Engineer: How does a binder cover exposed aromatic rings and a flat helical patch while satisfying the amides and charges around them? That is the problem at this site on a DUF3944 domain-containing protein from Cyanobacteriota.

The target is: MTKLTSEEISNLRSELANNPEALEALDVIEEWDGDLADAAESLATRNGIEGVENNADLRWFTEILRQCHGHICQPKYKKFRENYLPALIGVVAEFLAGSLKFKPLVAGLIATPVAIYIEKEGMENFCKSYDPNA

The starting 66-residue minibinder is: NELSEEEIKKLEELFESFTPKEKEFRRELAKELPDVARYILRQALKARGFTEETIEIIVEFLMSQQ

Here is the predicted structure of the unmutated complex.
């Protein structure tokens, strides 16, 4: 389980100062002691997403990451996805809203913990398990 | 006249806050991933206190200038 420290949350608030939706998501991440998966699942549940599981073997957050994987790792996002966290959040939000049919507000909120997780894991590590054409 | 002079000054201050490198990145983003660029722009305007109605006017205008 990826957990952010208080210092990491503070740095992210500064980096995301121009993204109020992401700041709202960071407040929820802080409520969950920095746990990205718990925060994302809480954001989903409080916004009416059904089927959110708390089972450690079949976590909803892990399934969301798996579904985002093919979208985010496409070559067309390579230039933007590693250089600017607000852009990565936007790419994830676009997928959640467009492909998974989340309401735009919900997509933007969930996209924040997803994007932070990917940044902490490292984009190359995250995309290794999916990239069919290196 | 849709934007007040105060609103225009706020918008100018936002764009002046970007470095030349940030401006180039945002221009490339708007060209290649316009929906992502719209998302980022909406959030930046919301952070500056613009209303949702005004945000949509600004976003439509700026994206039409691309």
């Amino acid at each position: 389980m990826t957990k952010l420290t208080s210092e990491e949350i503070s740095n992210l608030r500064s980096e995301l100062a121009n993204n109020p939706e992401a700041l709202e998501a960071l407040d929820v991440i802080e409520e969950w002691d920095g746990d990205l998966a718990d925060a994302a699942e809480s954001l989903a549940t409080r916004n009416g997403i059904e089927g959110v599981e708390n089972n450690a073997d079949l976590r909803w957050f892990t399934e969301i990451l798996r579904q985002c994987h093919g979208h985010i790792c496409q070559p067309k996002y390579k230039k933007f996805r590693e250089n600017y966290l607000p852009a990565l959040i936007g790419v994830v939000a676009e997928f959640l809203a467009g492909s998974l049919k989340f309401k735009p507000l919900v997509a933007g909120l969930i996209a924040t913990p997803v994007a932070i997780y990917i940044e902490k894991e490292g984009m190359e590590n995250f995309c290794k398990s999916y990239d069919p054409n290196a | 006249n849709e934007l007040s002079e105060e609103e225009i000054k706020k918008l100018e201050e936002l764009f002046e806050s970007f470095t030349p490198k940030e401006k180039e990145f945002r221009r490339e983003l708007a060209k290649e991933l316009p929906d992502v660029a719209r998302y980022i722009l909406r959030q930046a305007l919301k952070a500056r206190g613009f209303t949702e109605e005004t945000i949509e006017i600004i976003v439509e205008f700026l994206m039409s200038q691309q």

Analyst: Binder helix 2 covers target F80 and Y84, while helix 3 runs from the patch around target A87 and G90 to the loop holding target N18. All structures and outcomes here are model predictions, and experiments might disagree.

Engineer: What happens with the binder swaps E28H and Y39I?

Analyst: Predicted binding is far weaker. Originally, E28 forms a salt bridge with target K79, and Y39 hydrogen-bonds to target N19 and E21. The mutant cannot be placed reliably, and neither swap can be blamed alone.

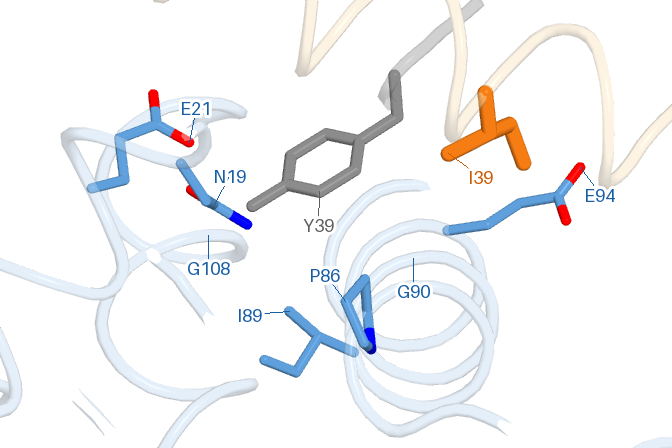
Y39I near target N19, E21, I89 and G90, with the old side chain gray, the new one orange and target residues blue. Each close-up shows one of several predicted models, with close polar atoms joined by dashes; the text follows the consensus of the predictions, so the two can differ.

Engineer: And F25A with L33F?

Analyst: The pair is predicted to be tolerated. A25 keeps target Y84 but loses F80 and A87, while F33 adds target K76. Binder L29 gains target Y84 and A87, perhaps compensating. Neither swap is kept.

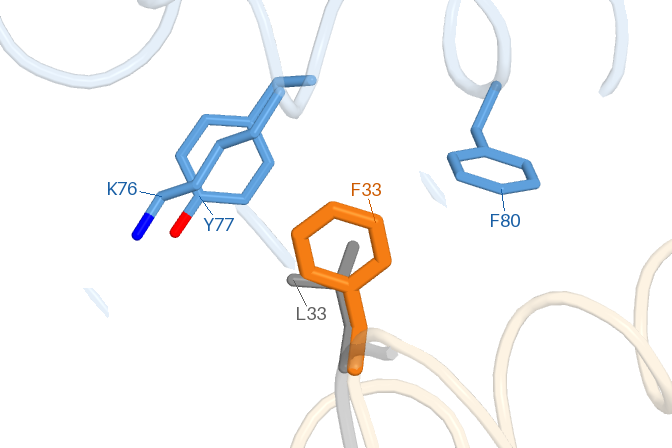
L33F beside target K76, Y77 and F80.

Engineer: What about A47F?

Analyst: It is predicted to be severely damaging. Alanine rests against target N18 and P20, whereas the mutant has no dependable binding geometry. A rigid ring may not fit there.

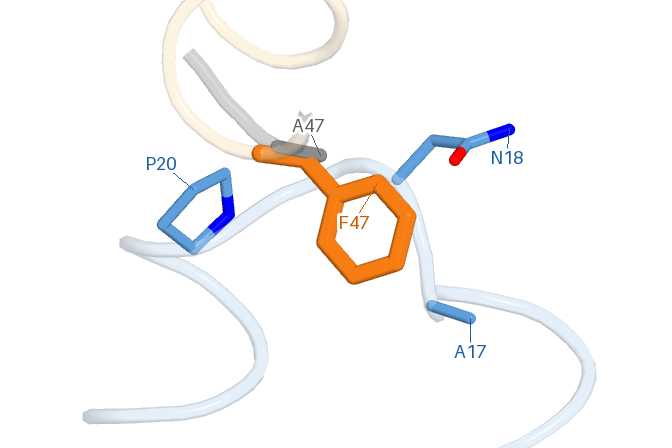
A47F beside target A17, N18 and P20.

Engineer: How does A44G fare?

Analyst: It outperforms the start in silico and becomes the best design so far. The backbone hydrogen bond to target N18 persists, though binder Y39 loses its bond to target N19. The contacts don't explain the gain, but removing the methyl may ease a close approach.

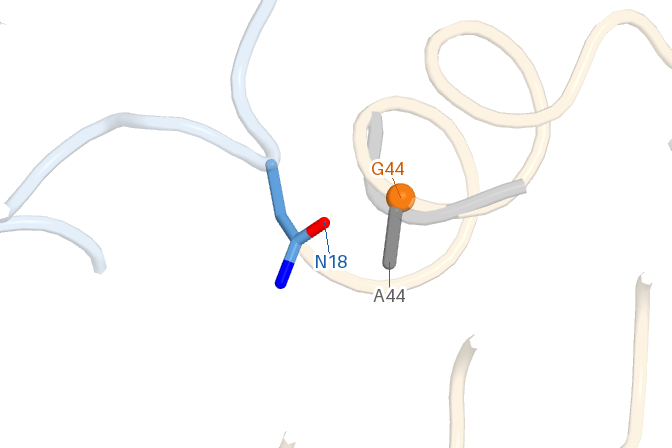
A44G beside target N18.

Engineer: On that design, what do E28D and V36M do?

Analyst: They are predicted to diminish binding sharply, leaving no trustworthy complex. Shorter aspartate might miss target K79, or methionine might crowd target A87, G90 and V91, where valine sits.

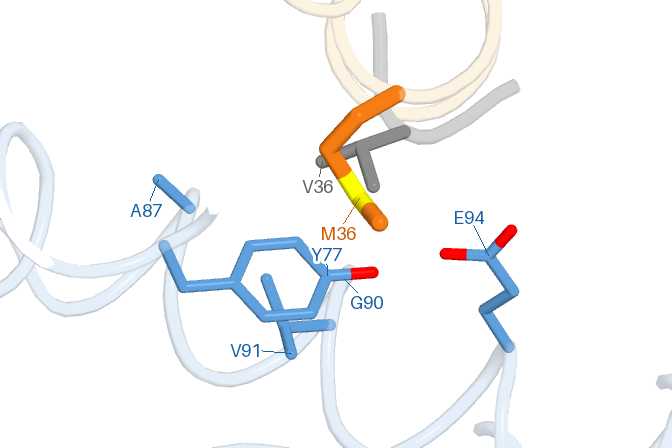
V36M near target A87, G90 and V91.

Engineer: And L14N with L29I?

Analyst: This mutant underperforms in silico. Position 14 loses its faint contact with target N18. I29 still meets target F80, but binder F25 loses target F80 and A87, and binder V36 also loses A87. Either swap could be shifting the helices.

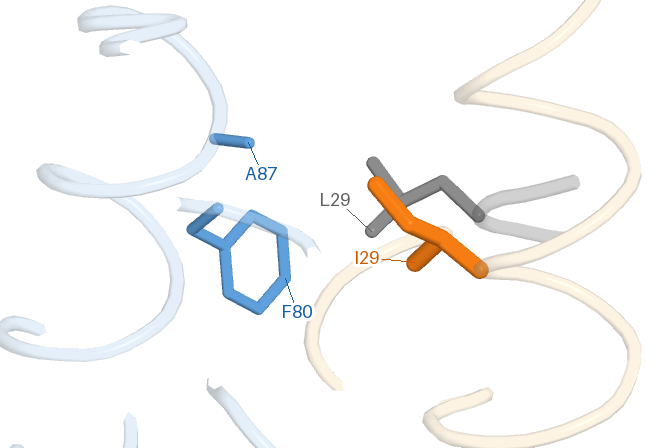
L29I beside target F80 and A87.

Engineer: What does R48H do?

Analyst: Predicted binding is weaker. Both side chains only graze target N18, but binder E22 loses its hydrogen bond and packing with target Y84, suggesting an indirect effect.

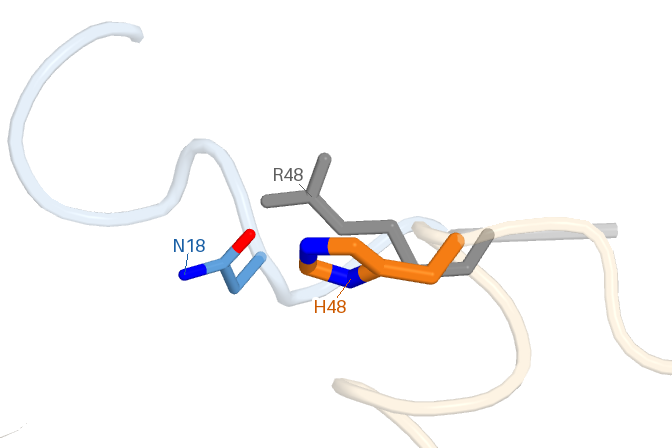
R48H beside target N18.

Engineer: How about E22Q with Y39F?

Analyst: Together they are predicted to be very damaging. F39 still lies against target I89 and G90 and adds A93, but lacks the hydroxyl that bonds to target E21. Hydrogen bonds from binder positions 22 and 26 to target Y84 also vanish, as does binder Q43's to the E21 backbone. Packing apparently cannot replace these polar links.

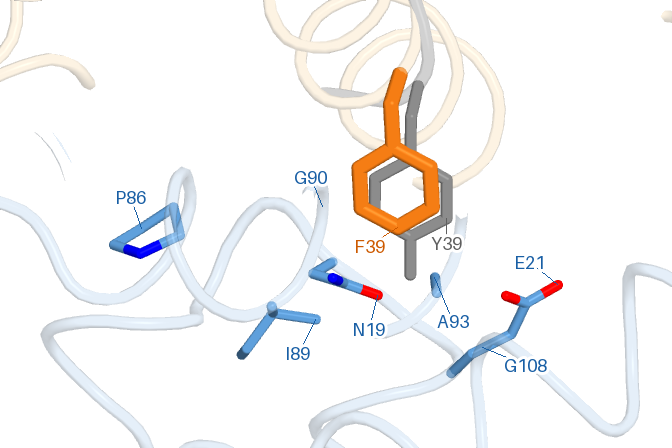
Y39F near target E21, I89, G90 and A93.

Engineer: And L29A alone?

Analyst: It is predicted to diminish binding. Leucine covers target F80, which alanine hardly reaches. A new contact between binder K21 and target N83 seemingly cannot repay the lost hydrophobic burial.

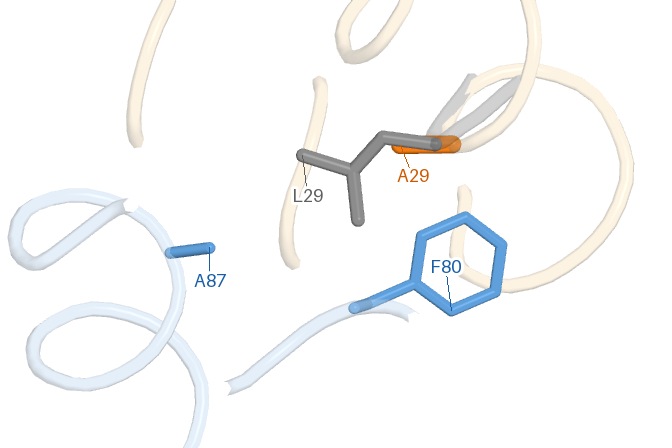
L29A beside target F80 and A87.

Engineer: What about F25I?

Analyst: Predicted binding is stronger, so it joins A44G in the best design so far. Isoleucine keeps target N83 and Y84 while giving up F80 and A87, and binder L29 now reaches A87. The smaller side chain may let its neighbor settle closer.

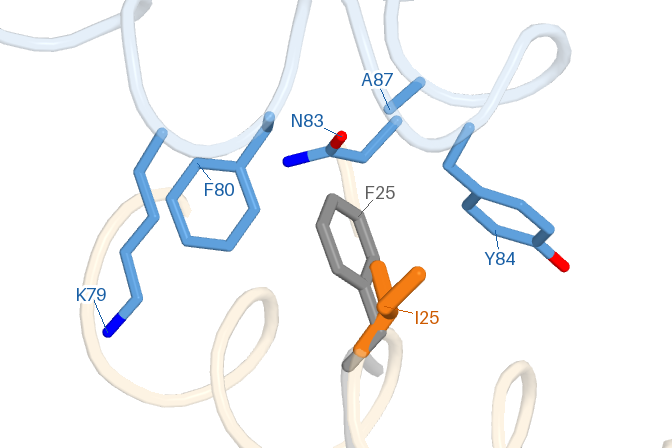
F25I among target F80, N83, Y84 and A87.

Engineer: What follows from R48E?

Analyst: The mutant underperforms badly in silico. Arginine's light touch on target N18 disappears, along with binder S17's hydrogen bond to that residue. Reversing the charge may disturb the binder's arrangement around this loop.

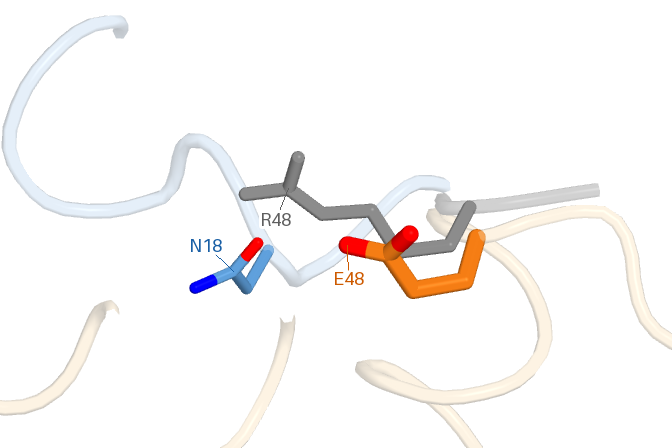
R48E beside target N18.

Engineer: And F15L?

Analyst: Predicted binding is essentially unchanged, and the swap is not kept. Neither residue consistently touches the target. Elsewhere, binder Y39 regains target N19, while binder R26 and L29 lose target Y84 and A87, respectively.

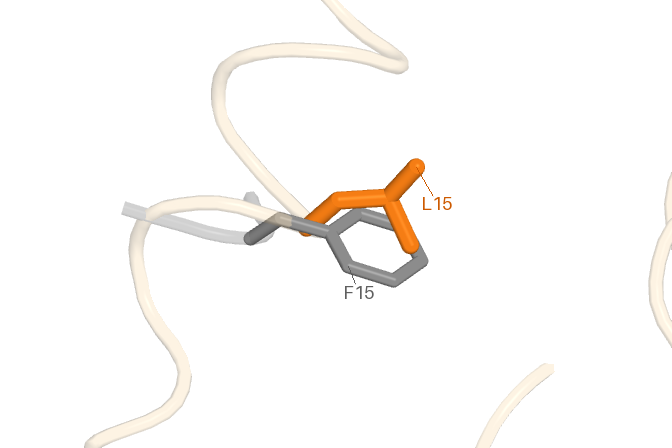
F15L, with no target residue close enough to draw.

Engineer: How do E28R and A47S fare?

Analyst: They are predicted to be tolerated, without displacing the best design so far. Serine keeps alanine's contacts with target N18 and P20. R28 loses target F80 and the salt bridge to K79, so that bridge looks dispensable here.

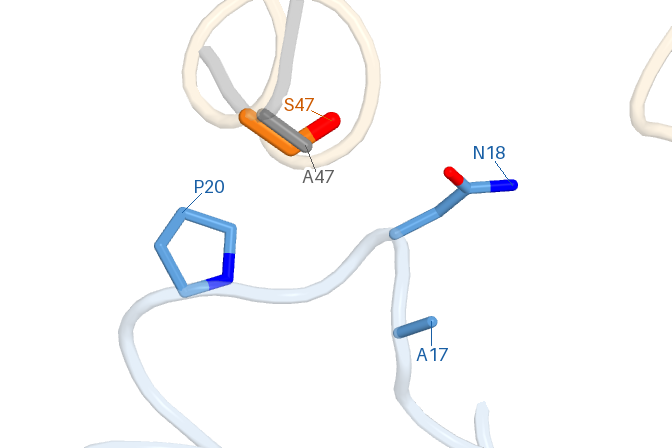
A47S beside target A17, N18 and P20.

Engineer: What about Q43S with G44R?

Analyst: Predicted binding is much weaker, with no credible placement on the target. Serine is probably too short for glutamine's hydrogen bonds to target E21, and arginine may obstruct the backbone's approach to target N18. Their effects cannot be separated.

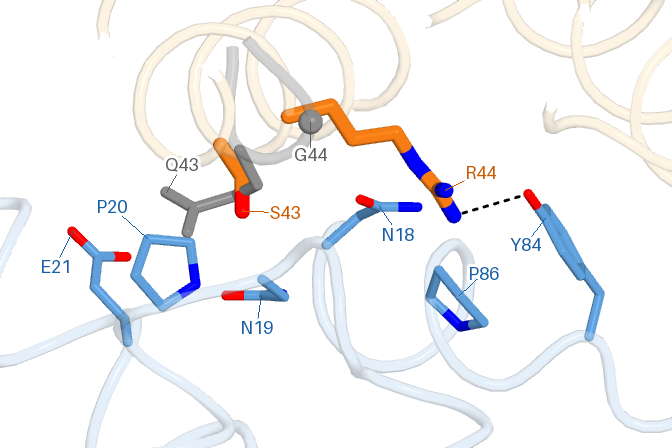
Q43S and G44R near target N18, N19, P20 and E21.

Engineer: And F18Y with R26M?

Analyst: This pair is predicted to boost binding, and both enter the best design so far. Binder Y18 sits against target N18, which phenylalanine only brushes, and binder Y39 regains its bond to target N19. M26 gives up arginine's hydrogen bond to target Y84. Better loop contact may outweigh that loss, but neither swap is isolated.

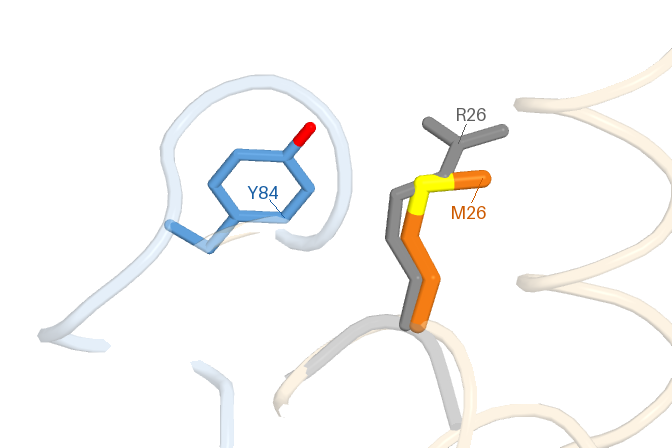
R26M beside target Y84.

Engineer: What does G44E do?

Analyst: It is predicted to be highly damaging. Glutamate touches target N18, but the backbone hydrogen bond is gone, as are the bonds from binder S17 to target N18 and binder E22 to target Y84. A long side chain here probably wedges the partners apart.

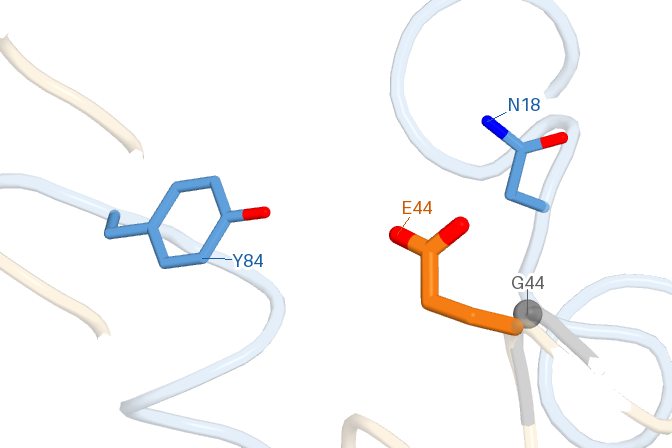
G44E near target N18 and Y84.

Engineer: How about A47I?

Analyst: It performs about equally in silico, so alanine stays. Isoleucine meets the same target N18 and P20, suggesting room for moderate bulk but no reward for it.

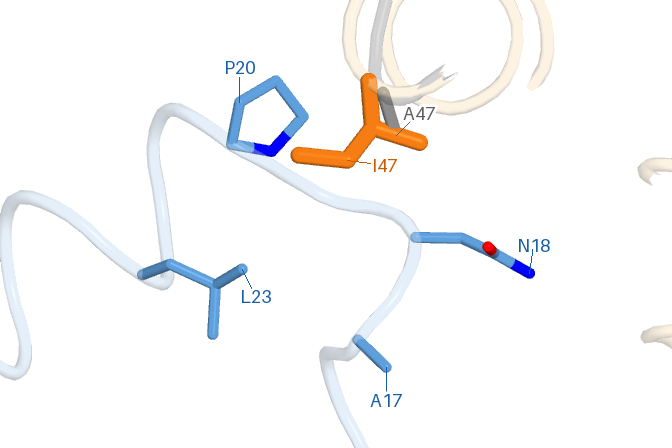
A47I near target N18, P20 and L23.

Engineer: And D35I?

Analyst: The swap is predicted to be neutral and is not kept. Isoleucine replaces a like-charge encounter with target E94 by packing, but binder L29 loses target A87. These changes may cancel.

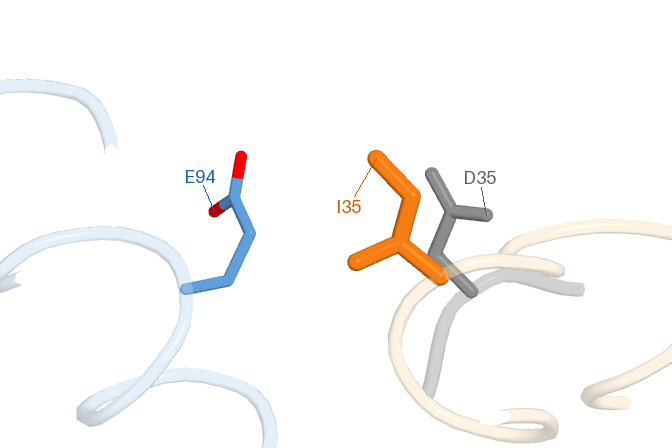
D35I beside target E94.

Engineer: What happens with Y39K?

Analyst: The mutant underperforms in silico. Lysine forms a salt bridge with target E21 and touches A93, but loses tyrosine's bond to target N19 and its cover over I89 and G90. Binder E22, V36 and Q43 also lose contacts. A charge pair seems a poor substitute for a ring with a hydroxyl.

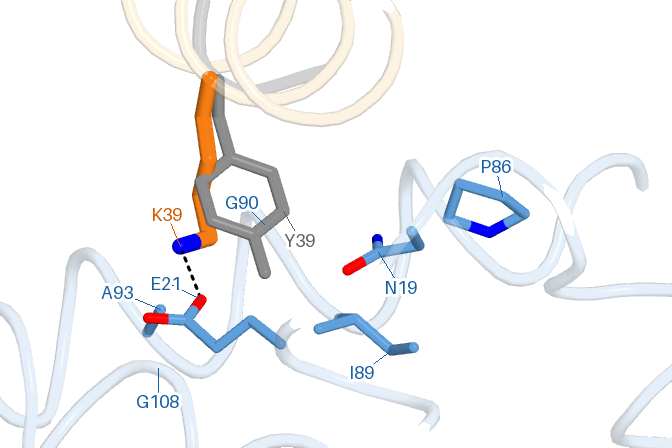
Y39K near target N19, E21, I89, G90 and A93.

Engineer: Which design is best overall?

Analyst: The one carrying F18Y, F25I, R26M and A44G, which far outperforms the start in silico and has a confidently predicted interface.

Its sequence is: NELSEEEIKKLEELFESYTPKEKEIMRELAKELPDVARYILRQGLKARGFTEETIEIIVEFLMSQQ

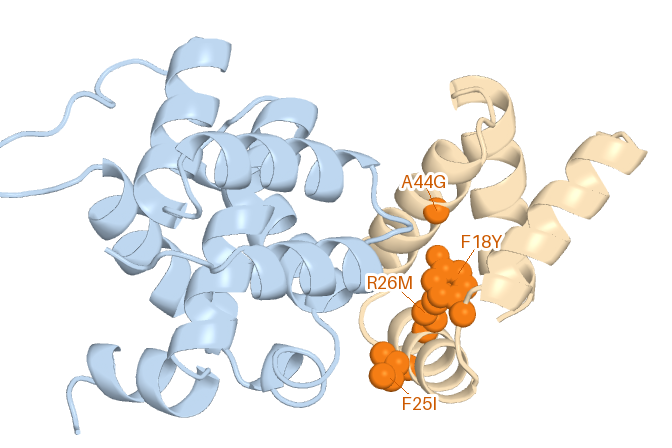
The final complex, with the target pale blue, the binder pale orange and side chains that differ from the start as orange spheres.

Engineer: So what does this target want from a binder?

Analyst: The predictions favor a close fit around target N18, with glycine at binder position 44 for the backbone approach, S17 hydrogen-bonding alongside, and arginine kept at 48. Binder Y18 is favored together with M26. Tyrosine at 39 combines packing with hydrogen bonds, and binder Q43 shares its partner, target E21.

Over target F80, Y84 and A87, they favor medium-sized aliphatic side chains, binder I25 and L29, with L33, V36 and I40 completing the modelled patch and E22 bonding to target Y84. The acids at binder 28 and 35 appear replaceable. The predictions argue against long side chains at 44, phenylalanine at 47, alanine at 29, histidine or glutamate at 48, and giving up the tyrosine at 39.